The target is a Roadblock/LAMTOR2 domain-containing protein from Wickerhamomyces, and the sequence used here may represent a single domain of it. The binding site is a largely helical surface bordered by strand and loop residues. The binder is a 75-residue minibinder that meets this surface with its first two helices.

Target sequence: MLHSKNIEDVLVQGLRPVRTTSKSLLAISLITPTGAPLSSHISSQYEGDITTTKLRMFSLLAMNSYINEHGDDQEDGEEGVDDDDDVLAVEVEDYMLYLKRIKGTKFSVVLITEKDYPVGVIRLKMKNLSEAFEELSKFEYVADQ

Starting binder sequence: SEYKRLFVMYQNVAIIFRVLQDAPGDEDIKGRTLRHAAKLKEALKNAKQTKKVKALKKEFKKLRKRALKFIEENN

Modelled complex:
């Protein structure tokens, strides 16, 4: 049985800053197909700015954007994609929201960042997060039946 | 398409308002509800007035009225 602590540890690690930029990562959330947060972590520097209510809002907006982009495009080469590194980017006022589906699951990761955060770093982080959660989901997926 | 973008904007207002209903005293979410509604109102006025856009305007007017009433009642 996987502990919720392991999920949270992965989220916390995903928020760790990198040496290549001074731009901030504000919050991260593991979300359901409807956009509801299952587990989340808010950077200590931003706890006054990013409330759990606001994080829920961001998660729902990101998932809605994902559904509209991919639901409307399912007739356009969804099966022909040989690149599975699909990270949705949504700008909401002062922030960027990045969403990636976790391969082989119904869950997604949402990362909230400062504008102008280097996209290459985001793509690498999201790839690593998806791989980490893919391994974890092997143990939780059975319980969701 | 222009209609698809307007419809997504409508959905976003509805989502933000739903979040506000669960947190009625949240001034940040209240402000976001109002700002996103204002942006959609302007976009609908400037859009080509097809049957779909006119129908969306009707649904948006209902949503906006509900949101403004809720904000007033929880002020």
């Amino acid at each position: 049985m996987l502990h919720s602590k392991n999920i949270e540890d992965v989220l916390v690690q995903g928020l760790r800053p990198v040496r290549t930029t001074s731009k901030s990562l504000l919050a991260i959330s593991l979300i359901t197909p409807t956009g509801a947060p299952l587990s989340s972590h808010i950077s200590s520097q931003y706890e006054g700015d990013i409330t759990t209510t606001k994080l829920r809002m961001f998660s729902l907006l990101a998932m809605n954007s994902y559904i509209n982009e991919h639901g409307d495009d399912q007739e356009d080469g969804e099966e022909g994609v040989d690149d599975d590194d699909d990270v949705l980017a949504v700008e909401v006022e002062d922030y960027m929201l990045y969403l990636k589906r976790i391969k082989g699951t119904k869950f997604s990761v949402v990362l909230i960042t400062e504008k102008d955060y280097p996209v290459g770093v985001i793509r690498l982080k999201m790839k690593n997060l998806s791989e980490a959660f893919e391994e974890l989901s092997k143990f939780e997926y059975v319980a969701d039946q | 398409s222009e209609y698809k973008r307007l419809f997504v904007m409508y959905q976003n207002v509805a989502i933000i308002f739903r979040v506000l209903q669960d947190a009625p005293g949240d001034e940040d979410i209240k402000g976001r509800t109002l700002r996103h509604a204002a942006k959609l109102k302007e976009a609908l006025k400037n859009a080509k007035q097809t049957k779909k856009v006119k129908a969306l305007k009707k649904e948006f007017k209902k949503l906006r009225k509900r949101a403004l009433k809720f904000i007033e009642e929880n002020n």

On the target's helical surface, Met57, Phe58, Leu60 and Leu61 form a hydrophobic patch, with Thr53, Lys54 and Arg56 toward one end and Asn64 and Asn68 toward the other. Val92, Glu93 and Tyr95 lie alongside. All structures and outcomes described here come from computation, and none has been measured experimentally. Each trial modifies the best design so far and is compared with it, and substitutions always refer to the binder.

## Trial 1: I15L

The substitution I15L, in the first helix, gives a poorer predicted binder. Ile15 rests against the target's Leu60, Leu61 and Asn64, whereas leucine retains only Asn64. The two side chains are equal in size but branch at different carbons, so this hydrophobic patch appears to select for shape. Isoleucine is retained.

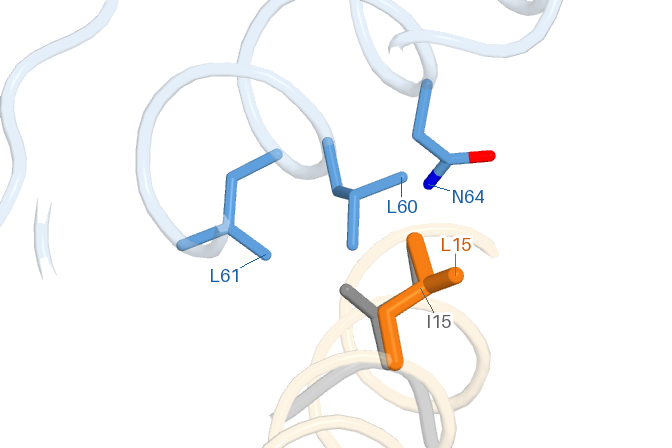
I15L beside the target's Leu60, Leu61 and Asn64, with the old side chain in gray, the new one in orange and target residues in blue. Throughout, dashed lines are the polar contacts of just the one model drawn; the text follows the consensus of the predictions, so the two can differ.

## Trial 2: I15M and A23V

With I15M in the first helix and A23V in the following loop, the design is far less likely to bind, by the model. It has no reliable placement on the target, so its contacts cannot be read. Flexible methionine may fill the space beside the target's Leu60 and Leu61 poorly, or valine may crowd a spot where Ala23 only grazes Thr53. The effects cannot be separated, and neither substitution is kept.

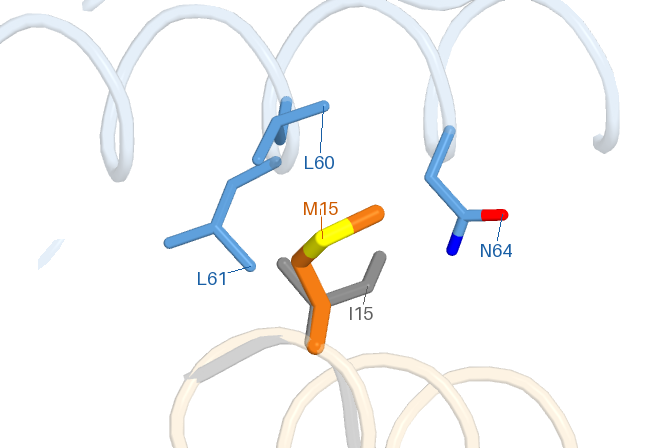
I15M near the target's Leu60, Leu61 and Asn64, with the variant superimposed on the earlier pose.

## Trial 3: K41E

K41E, in the second helix, is expected to help. Neither lysine nor glutamate makes a lasting contact with the target here, so the contacts do not explain the gain. Reversing a charge in a lysine-rich binder might affect its helix stability or overall electrostatics, but this is conjecture. Glu41 is carried forward.

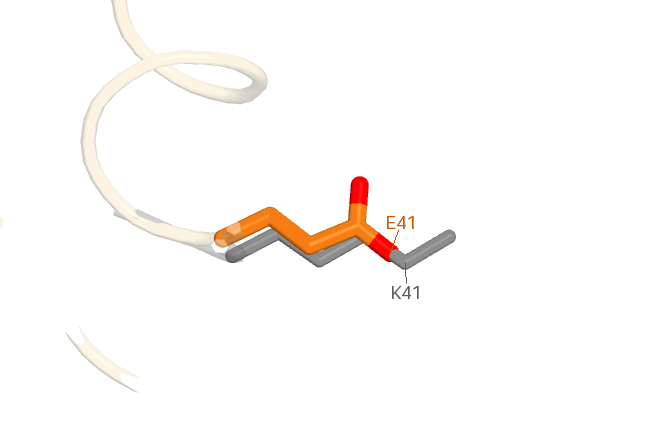
K41E, with no target residue near enough to be drawn.

## Trial 4: I15G

The modelled interaction gets much weaker with I15G, and the binder cannot be placed with confidence. Glycine removes the whole side chain that lay against the target's Leu60, Leu61 and Asn64, and it also favors helices poorly. Both effects could contribute, and Ile15 stays.

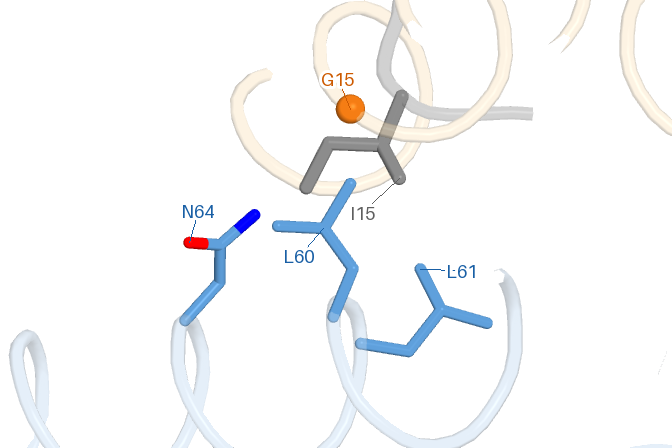
I15G with the target's Leu60, Leu61 and Asn64.

## Trial 5: I16L

The variant carrying I16L, in the first helix, is predicted to bind far more weakly. Ile16 sits against the target's Met57 and Leu61, but with leucine the model finds no dependable arrangement of the complex. Since size and hydrophobicity hardly change, leucine's forked end may be a poor fit for this space. The substitution is discarded.

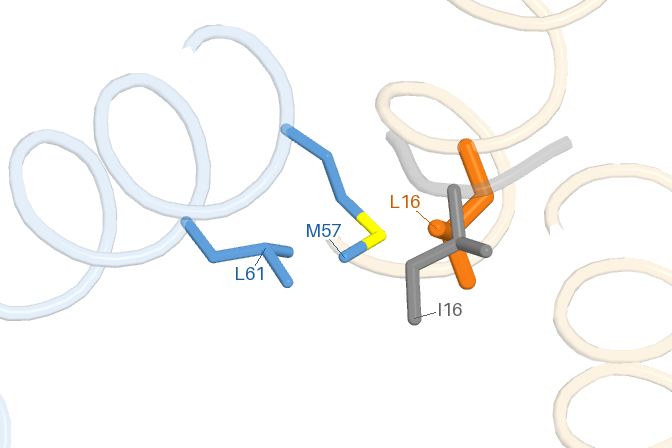
I16L with the target's Met57 and Leu61.

## Trial 6: N12I

N12I, also in the first helix, is expected to hurt considerably. Asn12 both touches the target's Leu61 and forms a hydrogen bond to Asn64, and isoleucine can do only the former. The loss spreads along the helix: the binder's Lys4 gives up a hydrogen bond to the backbone of the target's Asn68, Val8 leaves that same residue, and Ile16 leaves Leu61. Asn12, which is retained, thus seems to help seat the whole helix.

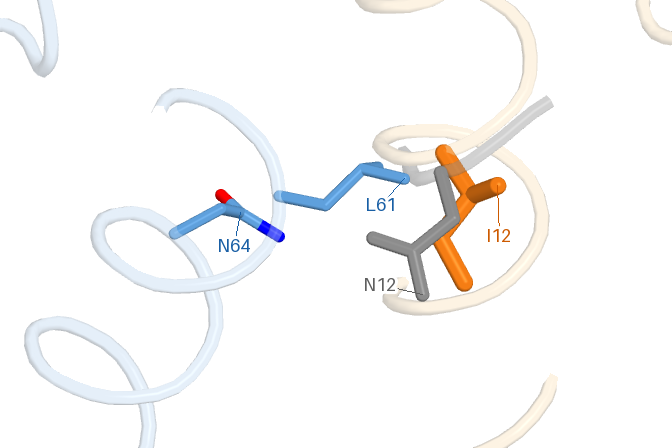
N12I with the target's Leu61 and Asn64.

## Trial 7: R32K

R32K, in the second helix, leaves predicted binding about the same. Like arginine, lysine lies against the target's Met57 and forms a salt bridge with Glu93. It adds some packing against Lys54, but still holds a positive charge near that positive residue. The balance of attraction and repulsion is probably little altered, and Arg32 remains.

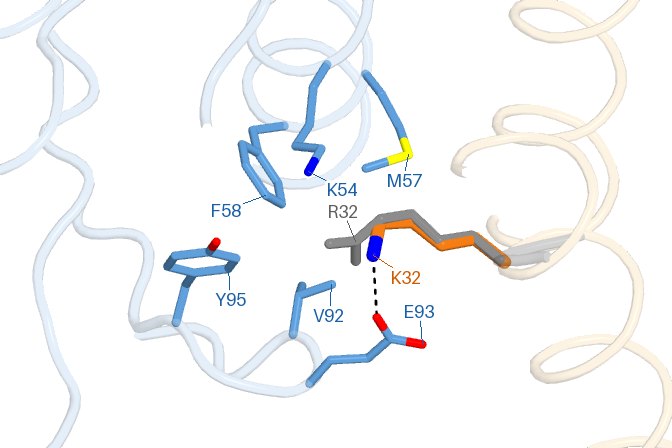
R32K among the target's Lys54, Met57, Phe58, Val92, Glu93 and Tyr95.

## Trial 8: D28E

With D28E, in the second helix, the design is less likely to bind, by the model. Glutamate preserves the salt bridge that Asp28 makes with the target's Lys54 and even adds packing against it, so the contacts give no clear reason for the decline. The longer side chain may be more costly to hold in place. Aspartate is kept.

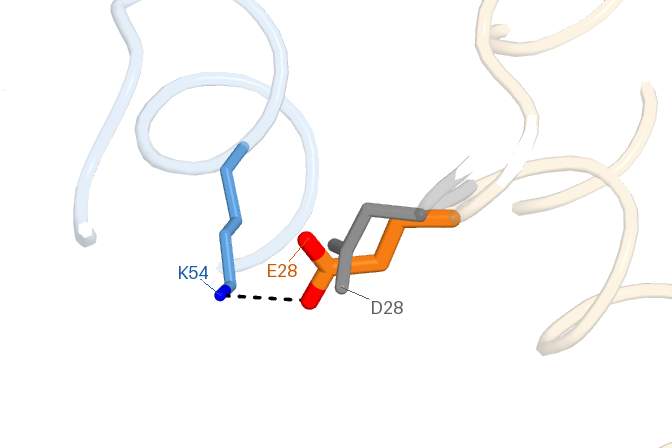
D28E with the target's Lys54.

## Trial 9: N12L and R35Y

Combining N12L in the first helix with R35Y in the second yields a much poorer predicted binder, with no trustworthy docked structure. Leucine cannot reproduce the hydrogen bond from Asn12 to the target's Asn64, and tyrosine cannot replace the salt bridge from Arg35 to Glu93. The result agrees with that of N12I, although either substitution could be responsible. Both are dropped.

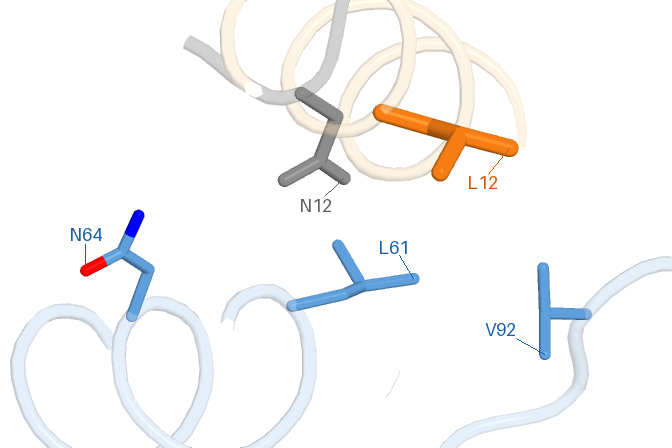
N12L with the target's Leu61, Asn64 and Val92.

## Trial 10: Q11G

Q11G, in the first helix, makes the modelled interaction much weaker. Gln11 lies against the target's Asn64 and forms hydrogen bonds with both it and Asn68, while glycine scarcely reaches Asn64. The binder gains packing between Lys4 and Asn68 and a hydrogen bond from the Val8 backbone to Asn64, but these apparently do not make up for the missing amide and a more flexible helix. Gln11 stays.

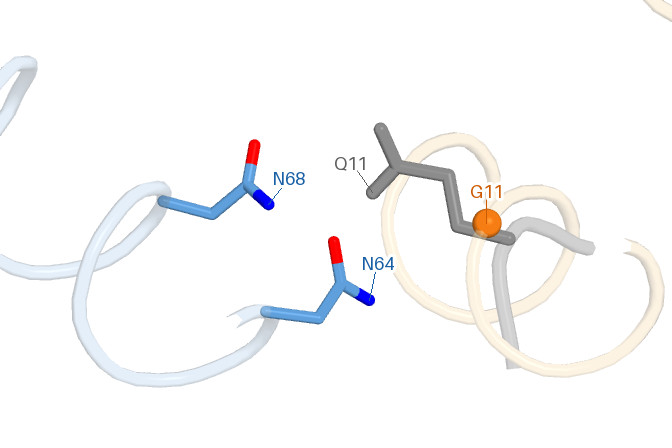
Q11G with the target's Asn64 and Asn68.

## Trial 11: I15D and V19S

The paired substitutions I15D and V19S, one turn apart in the first helix, are expected to hurt badly. The model cannot settle on a bound position. Ile15 and Val19 together cover the target's Leu60, Leu61 and Met57, and a carboxylate and a hydroxyl would have to shed water to face these residues, with little in return. The share of each is unknown, and neither is kept.

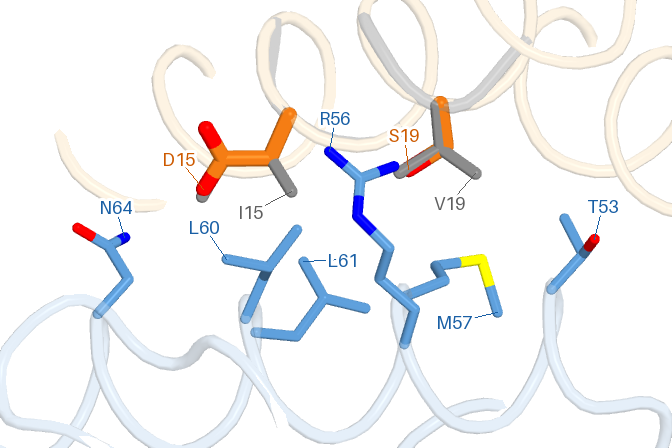
I15D and V19S, superimposed on the earlier pose, with the target's Thr53, Arg56, Met57, Leu60, Leu61 and Asn64.

## Trial 12: D26A and I29Y

The design with D26A in the loop and I29Y in the second helix is predicted to bind much more weakly. Its placement is too uncertain to interpret. Asp26 only brushes the target's Thr53, whereas Ile29 fits against Thr53 and Met57. Tyrosine may be too bulky for that space, though losing aspartate could also disturb the loop leading into the helix. Neither is adopted.

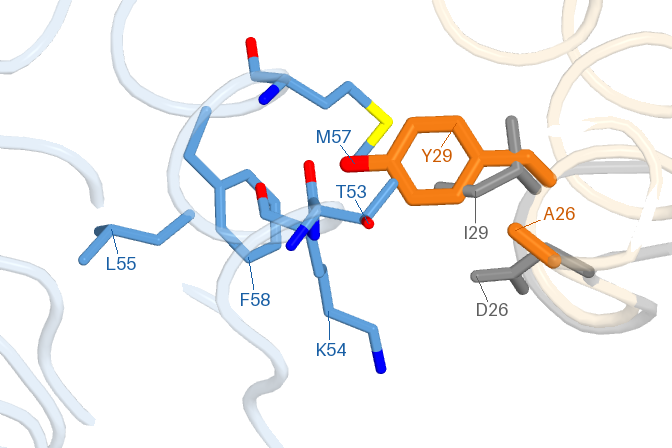
I29Y and D26A, superimposed on the earlier pose, with the target's Thr53, Lys54, Leu55, Met57 and Phe58.

## Trial 13: H36F

H36F, in the second helix, gives a better predicted binder. His36 forms a hydrogen bond to the target's Glu93, and phenylalanine exchanges this for packing against Val92 and Glu93. Covering the hydrophobic valine is plausibly worth more than a polar link to a glutamate that the binder's Arg32 and Arg35 already engage. Phe36 is carried forward.

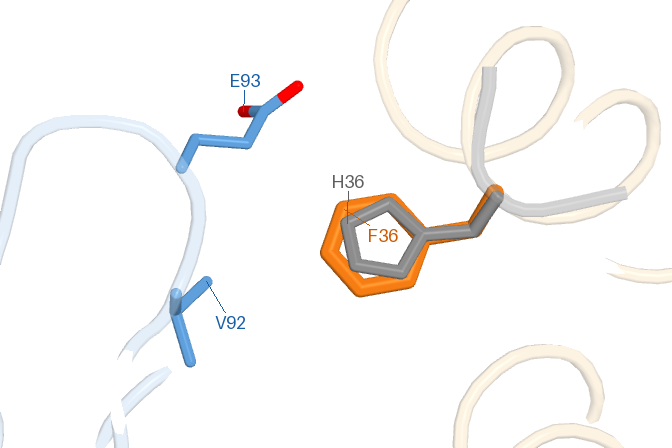
H36F with the target's Val92 and Glu93.

## Trial 14: Q11F

Q11F makes the design far less likely to bind, by the model, and leaves it without a credible bound arrangement. A phenyl ring cannot supply the hydrogen bonds that Gln11 makes to the target's Asn64 and Asn68. Since both glycine and phenylalanine fare poorly here, the position probably depends on polar pairing that bulk cannot replace. Glutamine is retained.

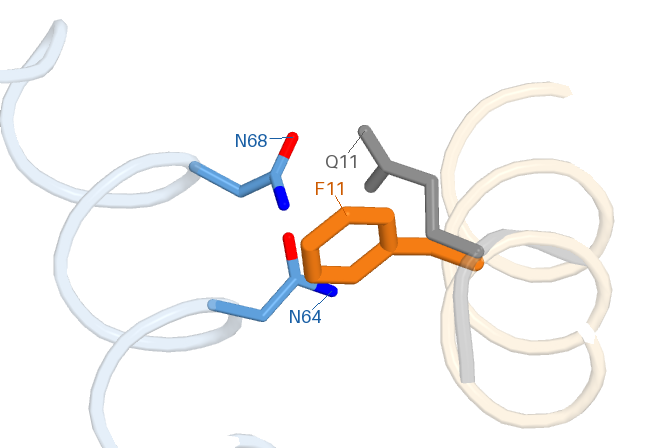
Q11F near the target's Asn64 and Asn68, with the variant superimposed on the earlier pose.

## Trial 15: R32Y and K39R

With R32Y and K39R, both in the second helix, the design is predicted to bind more tightly. Tyr32 gives up arginine's salt bridge with the target's Glu93, but removes the positive charge near Lys54 and lies against Lys54, Met57 and Glu93. Arg39 reaches Glu93 with packing and a salt bridge, where Lys39 had no stable contact.

Elsewhere, the binder's Arg18 no longer sits near the like-charged Arg56 of the target, and Phe36 loses its contact with Glu93. This trial alone cannot apportion the gain, and both substitutions are carried forward.

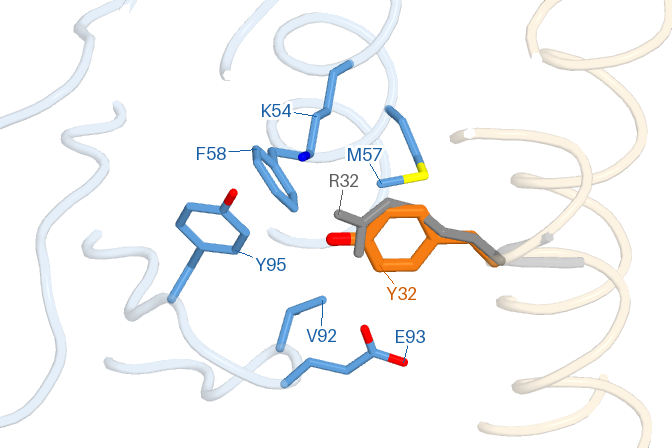
R32Y among the target's Lys54, Met57, Phe58, Val92, Glu93 and Tyr95.

## Trial 16: R39K

The reversion R39K makes no appreciable difference to the modelled interaction. Lysine only just reaches the target's Glu93, so the salt bridge from Arg39 seems to be dispensable. Because this variant retains Tyr32, it suggests that R32Y accounts for most of the preceding gain. The best design so far keeps Arg39.

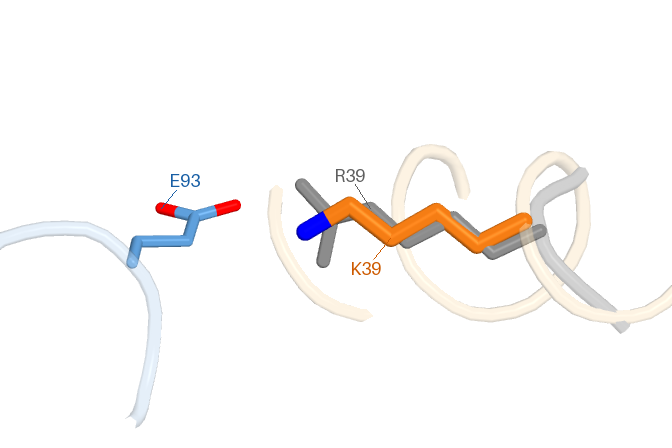
R39K with the target's Glu93.

## Trial 17: V19F and D22E

Introducing V19F and D22E, toward the end of the first helix, is expected to hurt. Phe19 extends valine's contact with the target's Met57 to Arg56 and Leu60, and Glu22 preserves the salt bridge to Arg56. The second helix also changes partners: Ile29 trades the target's Thr53 for Lys54, Tyr32 reaches Phe58, and Phe36 regains Glu93 while Arg39 stops packing against it. The larger side chains may shift the binder into a less favorable fit, but neither can be singled out. Both are discarded.

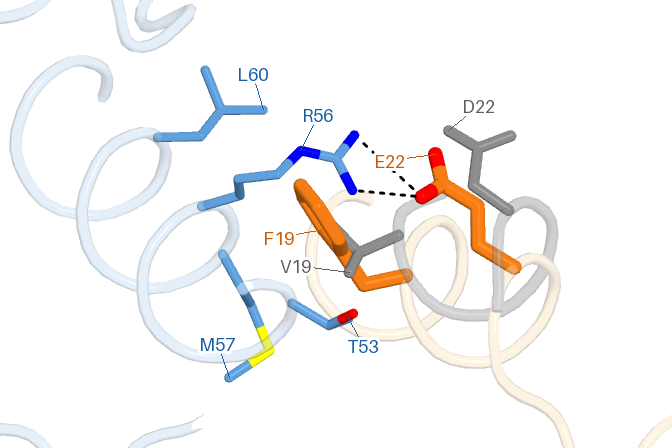
V19F and D22E with the target's Thr53, Arg56, Met57 and Leu60.

## Trial 18: V8F and Y32W

With V8F in the first helix and Y32W in the second, the design is about as likely to bind as before, by the model. Phe8 adds the target's Asn64 and Ser65 to valine's contact with Asn68, and Trp32 adds Phe58, Val92 and Tyr95 to the contacts of tyrosine. However, the binder's Gln11 loses its hydrogen bonds to Asn64 and Asn68, and Arg18 again approaches the target's Arg56. Broader packing may be offset by these polar costs, and the pair is not adopted.

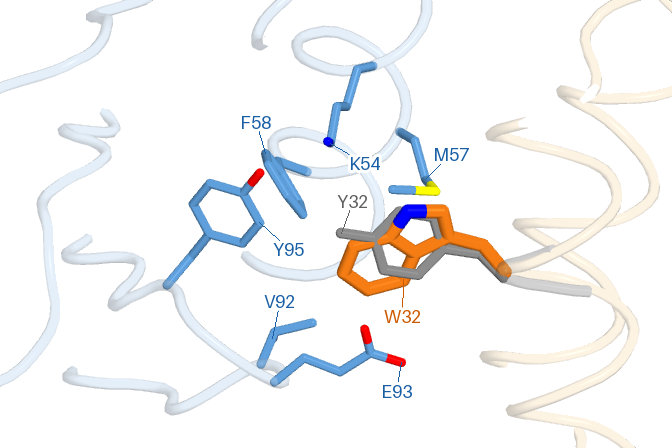
Y32W among the target's Lys54, Met57, Phe58, Val92, Glu93 and Tyr95.

## Trial 19: I16M

I16M leaves the modelled interaction essentially unchanged. Methionine maintains isoleucine's contacts with the target's Met57 and Leu61, while the binder's Tyr32 gains Phe58 and Val92, and Phe36 moves from Val92 to Glu93. An unbranched, flexible chain can presumably adapt to a space that suits leucine poorly. Ile16 is retained.

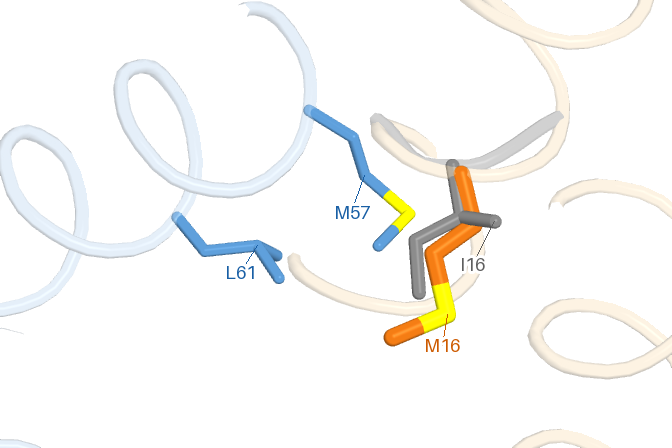
I16M with the target's Met57 and Leu61.

## The resulting design and its interface

The best design overall is that of trial 15, which carries R32Y, H36F, K39R and K41E, all in the second helix. It is a far better predicted binder than the starting design, and its interface is modelled with confidence.

Final binder sequence: SEYKRLFVMYQNVAIIFRVLQDAPGDEDIKGYTLRFAARLEEALKNAKQTKKVKALKKEFKKLRKRALKFIEENN

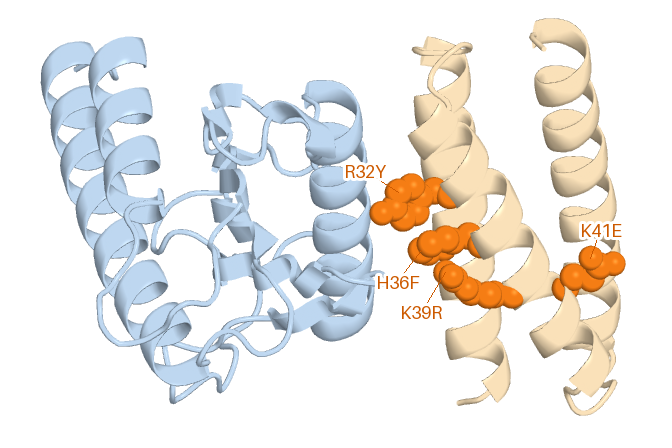
The final complex, with the target in pale blue, the binder in pale orange and the side chains that differ from the start as orange spheres.

The predictions favor a closely fitted hydrophobic center over the target's Met57, Leu60 and Leu61, supplied by the binder's Ile15, Ile16, Val19 and Ile29. Position 15 does best with isoleucine among the residues tried, and position 16 accepts isoleucine or methionine. Beside this center, they favor the amides of Gln11 and Asn12, which pair with the target's Asn64 and, for Gln11, Asn68.

At the charged margin, the favored design pairs Asp22 with the target's Arg56, Asp28 with Lys54, and Arg35 with Glu93, while position 39 tolerates either arginine or lysine. Aromatic side chains are favored at position 32, beside the target's Lys54 and Met57, and at position 36, over Val92. Glu41 is also preferred, for reasons the contacts do not reveal.

The predictions argue against leucine at 15 or 16, glycine at 11 or 15, hydrophobic replacements for the two amides, and lengthening Asp28. Polar residues in the center and large rings at 19 or 29 also look unfavorable, although they were tried only in combination. For this target, the model favors matching shape and polarity over simply adding contact.